# Swapping side chains on a minibinder for a YlxR domain protein

A glutamine on a strand, flanked by an arginine and a cysteine, marks this site on the YlxR domain-containing protein from Gleimia. An 82-residue minibinder faces it with its first two helices. All structures and binding outcomes here are computational estimates, and none has been measured.

Target sequence: MANPVMRQCVGCHKVTDRTELVRCAYNAETDAIEVGLSHQLPGRGVWVHADPKCLQKGIRSRGFTRTLKLMDLSKTSACTVEAMQKLAADVLQYARCVLQQS

Starting binder: GEKLMSFEELANLINEEKALVIKKYELSEDQVEKFKDEAFEISSEAQELNEDRDDIPEKEARAHLRRAKRRIRRIGRRIKNQ

In silico complex, binder last:
Amino acid sequence: MANPVMRQCVGCHKVTDRTELVRCAYNAETDAIEVGLSHQLPGRGVWVHADPKCLQKGIRSRGFTRTLKLMDLSKTSACTVEAMQKLAADVLQYARCVLQQS
Amino acid sequence: GEKLMSFEELANLINEEKALVIKKYELSEDQVEKFKDEAFEISSEAQELNEDRDDIPEKEARAHLRRAKRRIRRIGRRIKNQ
Repeated sequence: MANPVMRQCVGCHKVTDRTELVRCAYNAETDAIEVGLSHQLPGRGVWVHADPKCLQKGIRSRGFTRTLKLMDLSKTSACTVEAMQKLAADVLQYARCVLQQS
Repeated sequence: GEKLMSFEELANLINEEKALVIKKYELSEDQVEKFKDEAFEISSEAQELNEDRDDIPEKEARAHLRRAKRRIRRIGRRIKNQ
């Protein structure tokens, strides 16, 4: 099938071809939100443009934590400011590796 | 045959309901931003139905849409009353 699979960016909320977005999911083994495809990090995912504005909007709105059902902060360090800053950096690095290494 | 609905179709229907709620409660610009952020979770649940595929059975999609509409209306009403 040549039809695009569409997902919604957590930052700008635009429905977008998922090949233009980066998937993030919670990894309970590391207690962190990480970049990963469904087969690598199964379960609930959140999608975002690899763009600083979309990342900041998603973080500021608590979009990652709400979408991933991590609002019980007493049991995870995945939602700290430091963790979210690391996730943003990882998203941007992933996009550089995937998009620029054609 | 059995009719299917794509995530794009389902997401557009969910977005239409968001627009109707914004209009109904005459939400301010700040309220609209908060409303859209809180309602995003509903769109992410629709994505979960389609995580490994683009299409799902129309009956399943419409059942999700009915539940999504109720939740979206509840969020809008709550934000209006804040």

At the start, that glutamine, target Gln8, meets Phe40, Ser43 and Gln47 of binder helix 2. Glutamates on the same helix pair with target Arg44 and Lys69, while helix 1 rests on target Met6 and Arg7. Every swap is made in the binder, and each mutant is compared with the best design so far.

## Lys18 to His, Ser44 to Lys, Asp54 to Glu

What happens with histidine in place of Lys18, lysine in place of Ser44 and glutamate in place of Asp54?

Result: The mutant ranks far worse than the start and has no reliable docked position. Ser44 originally rests on target Thr67, loop residue Asp54 meets target Val5, and Lys18 in helix 1 grazes target Gln8. A long lysine may not fit where serine sits, but the swaps cannot be judged separately.

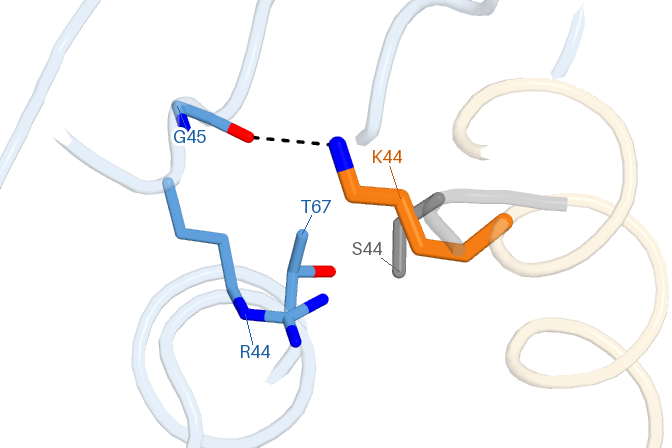
Lysine (new, orange) in place of Ser44 (old, gray), with target Arg44, Gly45 and Thr67 in blue. These views use one predicted model apiece and draw its polar contacts as dashes; the text counts only contacts that most of the models share.

## Glu8 to Gln, Phe40 to Arg

How does the binder fare with glutamine in place of Glu8 and arginine in place of Phe40?

Result: Predicted affinity falls sharply, and the binder's placement becomes uncertain. Beforehand, Glu8 in helix 1 touches target Met6, and Phe40 covers target Gln8, Cys9, Val10 and His13. Burying a charge in that patch is a plausible cause, although the other swap may contribute.

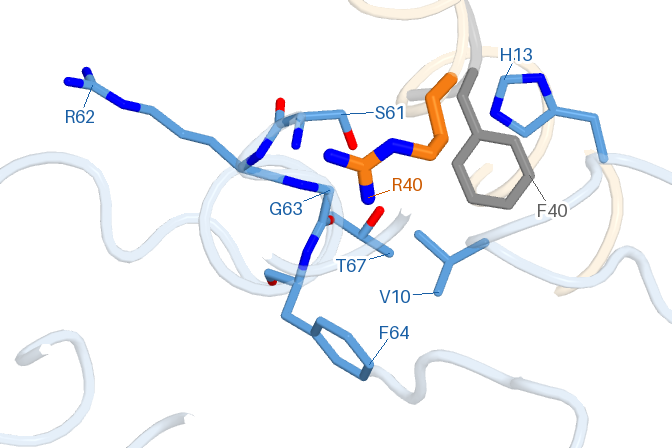
Arginine in place of Phe40, overlaid on the earlier pose, near target Val10, His13 and Thr67.

## Asp37 to Asn, Gln47 to Gly

What follows from asparagine in place of Asp37 and glycine in place of Gln47?

Result: The calculation favors this pair, and both swaps carry forward. In helix 2, Asn37 keeps the contact with target Ser61 while shedding a charge. Gln47 lay against target Arg7 and hydrogen-bonded to the backbone of target Gln8, whereas Gly47 bonds to that arginine through its own backbone.

Elsewhere, Glu41 reaches target Arg66 and Asp54 bonds to the backbone of target Met6, though binder Arg71 approaches the similarly charged target Lys69. Losing a side chain may let the helix settle closer, but neither swap can claim the gain alone.

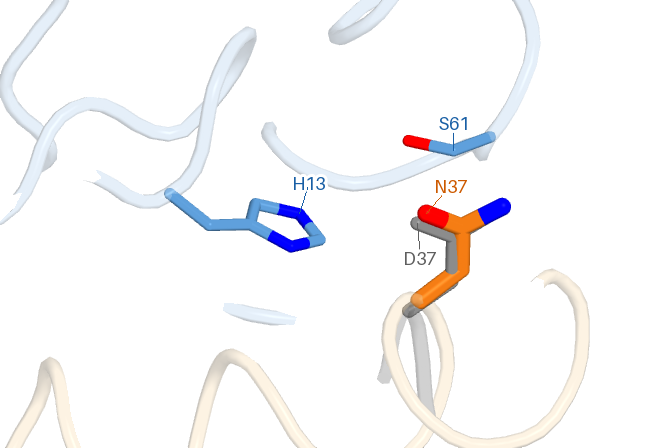
Asparagine in place of Asp37, with target His13 and Ser61.

## Ala11 to Met

What does methionine in place of Ala11 do?

Result: Predicted binding is weaker, so alanine stays. From helix 1, methionine leans on target Val15, which alanine only brushes, but Asp54 loses its contact with target Val5. The gain in one spot may be outweighed by the loss in another.

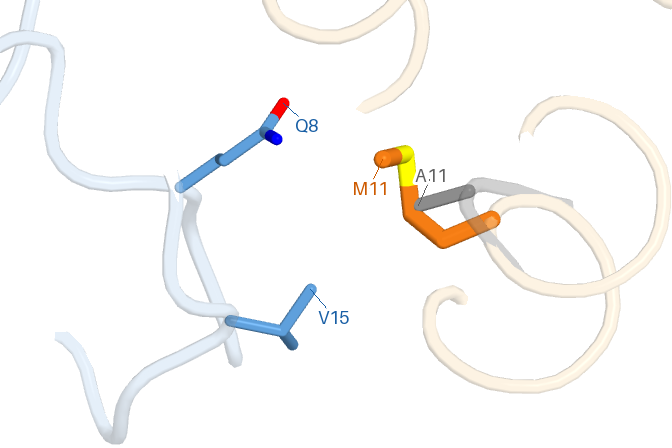
Methionine in place of Ala11, with target Gln8 and Val15.

## Lys36 to Tyr

How does tyrosine in place of Lys36 compare?

Result: It is strongly disfavored by the calculation. Either side chain at this helix 2 position only skims target His13, so the contacts do not explain the drop.

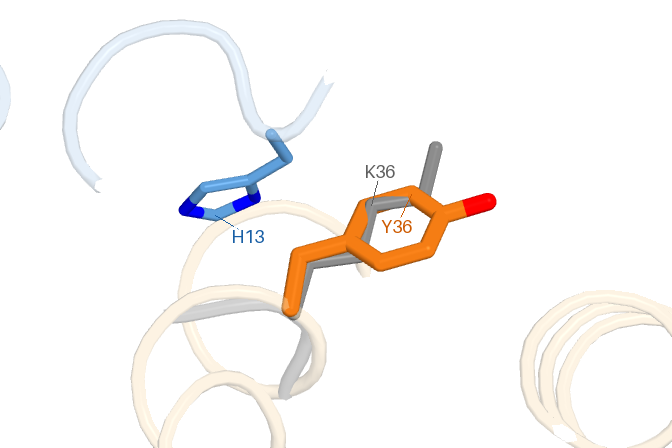
Tyrosine in place of Lys36, with target His13.

## Glu33 to Arg

What is the effect of arginine in place of Glu33?

Result: The predicted effect is negative. Neither residue keeps a consistent contact with the target from this part of helix 2. Charge reversal near a basic surface could matter, but the contacts offer no explanation.

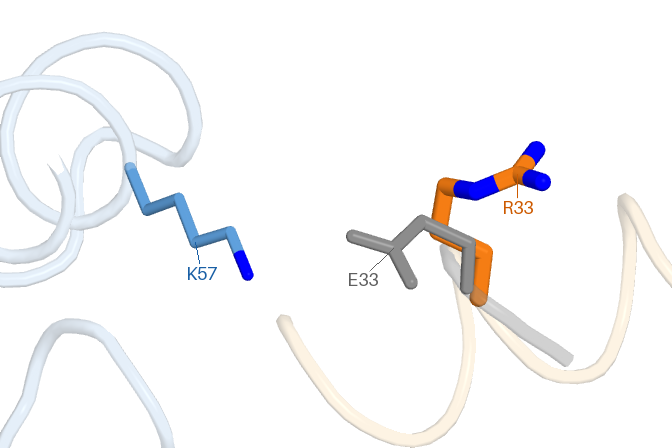
Arginine in place of Glu33, with target Lys57.

## Phe7 to Val, Glu41 to Asp

What comes of valine in place of Phe7 and aspartate in place of Glu41?

Result: Predicted binding is much weaker, with no convincing arrangement of the complex. In the best design so far, Phe7 in helix 1 spans target Met6, Arg7 and Val15. Glu41 lies against target Arg66 and Thr67 and forms a salt bridge with target Lys69. Both replacements are shorter, so lost reach at either position could be responsible.

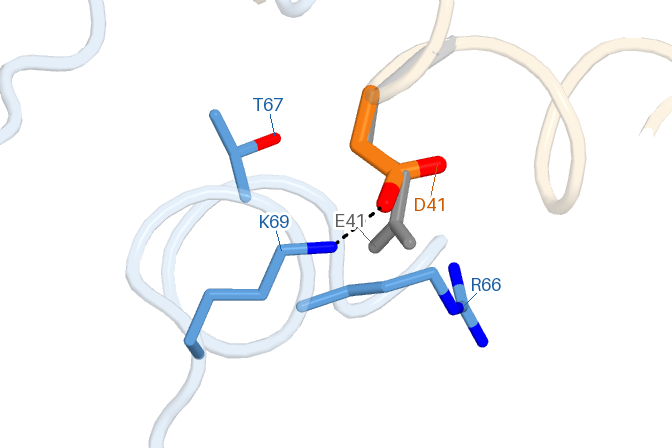
Aspartate in place of Glu41, with target Arg66, Thr67 and Lys69.

## Phe40 to Leu

Where does leucine in place of Phe40 leave the design?

Result: It ranks far worse and can no longer be placed reliably. Leucine is also hydrophobic, which suggests that the patch formed by target Gln8, Cys9, Val10 and His13 needs the size or flat face of the ring.

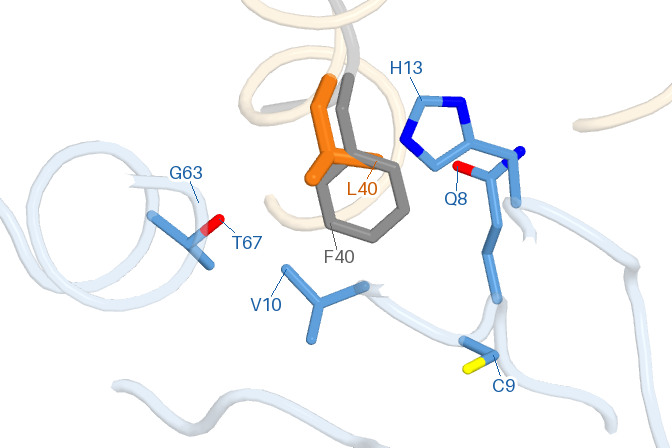
Leucine in place of Phe40, with target Gln8, Cys9, Val10 and His13.

## Lys18 to Met, Glu48 to Arg

What happens with methionine in place of Lys18 and arginine in place of Glu48?

Result: Predicted affinity falls steeply, and no dependable binding mode emerges. Lys18 has no lasting target contact to lose, whereas Glu48 in helix 2 lies against target Arg44. Repulsion between arginines is the likelier cause, though it is not tested alone.

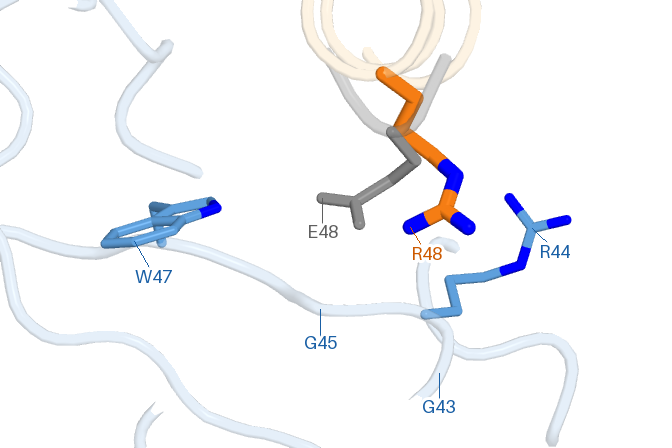
Arginine in place of Glu48, with target Arg44, Gly45 and Trp47.

## Ser43 to Ala

How does the calculation treat alanine in place of Ser43?

Result: The swap is disfavored. Serine hydrogen-bonds to target Gln8, while alanine, lacking the hydroxyl, hardly reaches it. That small polar contact appears to be worth keeping.

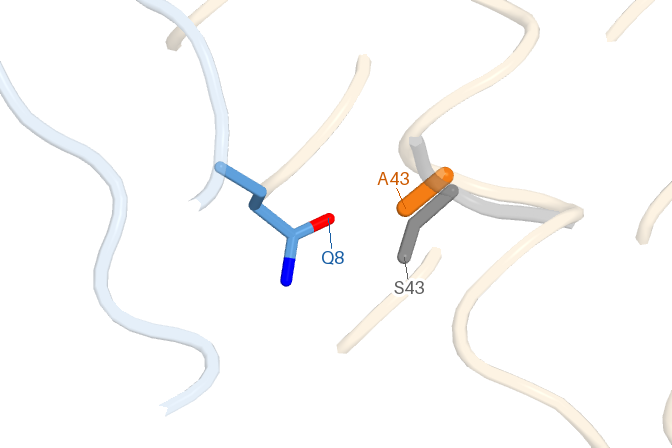
Alanine in place of Ser43, with target Gln8.

## Asn37 to Leu, Phe40 to Asp

What do leucine in place of Asn37 and aspartate in place of Phe40 do together?

Result: The predicted effect is strongly negative, leaving the docking unresolved. The mutant gives up the asparagine beside target Ser61 and the ring over target Val10 and its neighbors. Since changing Phe40 alone to leucine is already so costly, loss of the ring is the main suspect.

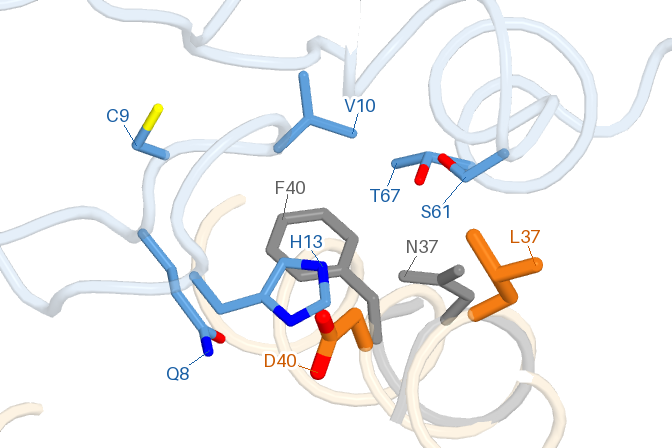
Aspartate in place of Phe40 and leucine in place of Asn37, overlaid on the earlier pose, with target Val10, His13 and Ser61.

## Phe7 to Tyr

What changes with tyrosine in place of Phe7?

Result: Predicted affinity rises, making this the best design so far. The ring still rests on target Met6 and Arg7, but its contact with target Val15 lapses, as does the bond from Asp54 to the backbone of target Met6. The added hydroxyl may suit a partly exposed position, although no new contact accounts for the gain.

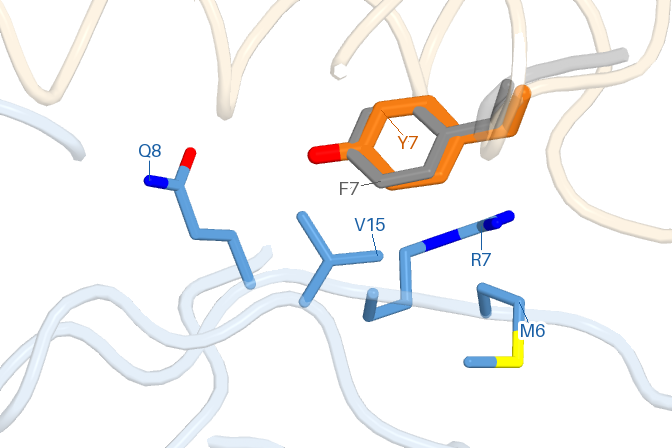
Tyrosine in place of Phe7, with target Met6, Arg7, Gln8 and Val15.

## Tyr7 to Phe, Gly47 to Pro

How does a mutant with phenylalanine in place of Tyr7 and proline in place of Gly47 rank?

Result: It ranks worse. Phe7 touches target Met6, Arg7 and Gln8, but Pro47 loses glycine's backbone bond to target Arg7. Binder Arg53 gains a backbone bond to that arginine, while Glu45 loses a salt bridge with target Arg44. Proline may distort helix 2, yet undoing the favored tyrosine could itself explain the decline.

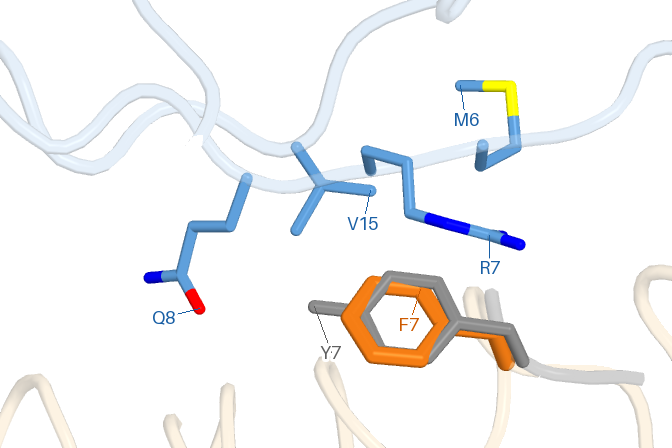
Phenylalanine in place of Tyr7, with target Met6, Arg7, Gln8 and Val15.

## Glu8 to Arg, Gly47 to Asp

What follows from arginine in place of Glu8 and aspartate in place of Gly47?

Result: Predicted binding is weaker. Arg8 still touches target Met6, and Asp47 keeps the backbone bond to target Arg7 while also leaning on it. Asn50 gains a hydrogen bond to that arginine and Glu41 presses against target Lys69, but the salt bridge from Glu45 to target Arg44 disappears. That loss may outweigh the additions, and either swap could be behind it.

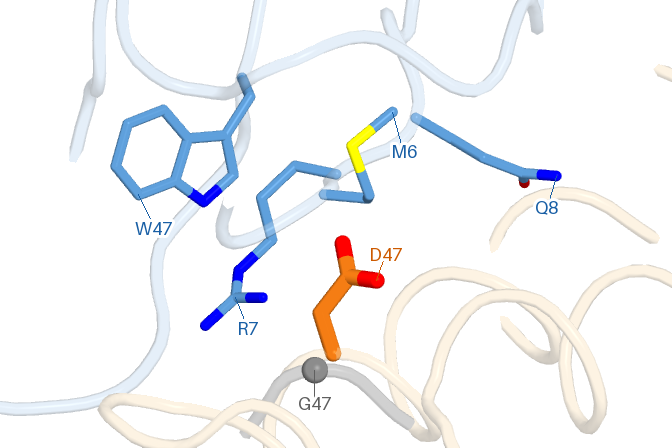
Aspartate in place of Gly47, with target Met6, Arg7, Gln8 and Trp47.

## Glu41 to Lys, Glu48 to Ser

What is the effect of lysine in place of Glu41 and serine in place of Glu48?

Result: The calculation heavily disfavors the pair and finds no trustworthy fit. Before the swaps, Glu41 touches target Arg66 and pairs with target Lys69, while Glu48 meets target Arg44 and bonds to the backbone of target Gly45. Removing both acids and adding a positive charge probably spoils the match with this basic surface.

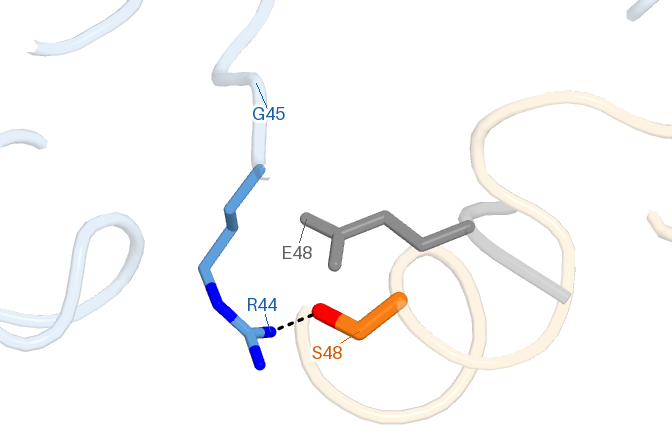
Serine in place of Glu48, with target Arg44 and Gly45.

## Glu8 to Lys, Ala11 to Met, His64 to Phe

How does the binder fare with lysine in place of Glu8, methionine in place of Ala11 and phenylalanine in place of His64?

Result: Predicted binding is stronger, and all three swaps are kept. Lys8 retains the contact with target Met6, and Met11 sits against target Val15, which alanine only grazed. Position 64 in helix 3 has no persistent target contact before or after.

Tyr7 gains a hydrogen bond to the backbone of target Gln8, Ser43 nestles against that glutamine, and Ser44 meets target Arg44. Meanwhile, Glu41 leaves target Arg66 and Glu45 loses its salt bridge with target Lys69. Met11 alone was disfavored earlier, so its value may depend on its neighbors, or the other swaps may supply the gain.

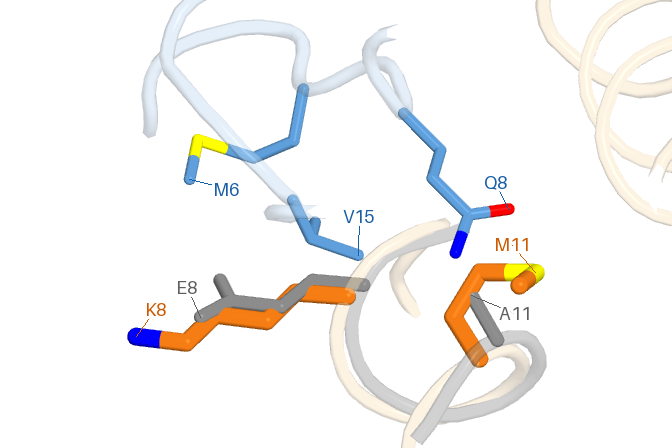
Lysine in place of Glu8 and methionine in place of Ala11, with target Met6, Gln8 and Val15.

## The final design

The best design overall carries Tyr7, Lys8, Met11, Asn37, Gly47 and Phe64. It ranks far better than the start, and its interface is predicted with confidence.

Final binder: GEKLMSYKELMNLINEEKALVIKKYELSEDQVEKFKNEAFEISSEAGELNEDRDDIPEKEARAFLRRAKRRIRRIGRRIKNQ

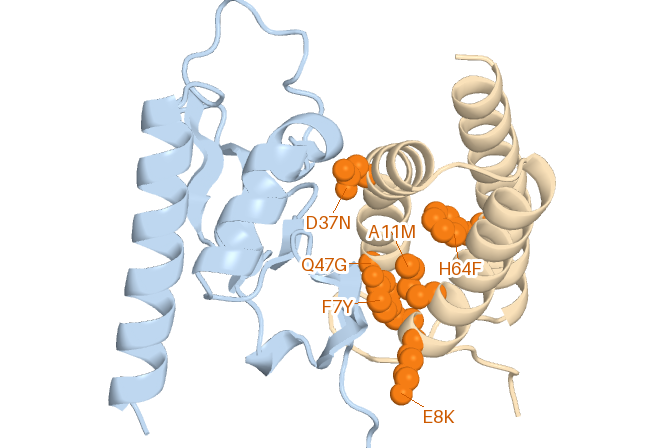
The whole final complex, with the target pale blue, the binder pale orange and side chains that differ from the start as orange spheres.

## What this target wants from a binder

The predictions favor aromatic rings along the target's strand: phenylalanine at binder position 40, over target Gln8, Cys9, Val10 and His13, and tyrosine at position 7, against target Met6 and Arg7. They also favor serine at 43, whose hydroxyl bonds to target Gln8. Glycine at 47 and asparagine at 37 are supported as a pair, and Lys8, Met11 and Phe64 only as a group.

The target's basic surface appears to suit long acidic side chains. In the final model, binder Glu41 pairs with target Lys69, while Glu45 and Glu48 pair with target Arg44, which the small Ser44 also touches.

The predictions argue against replacing the ring at 40, removing the hydroxyl at 43 and, on the evidence of combined swaps, putting positive charges at 41, 44 or 48. Tyrosine at 36 and arginine at 33 are disfavored too, so a position with little target contact is not necessarily free to change.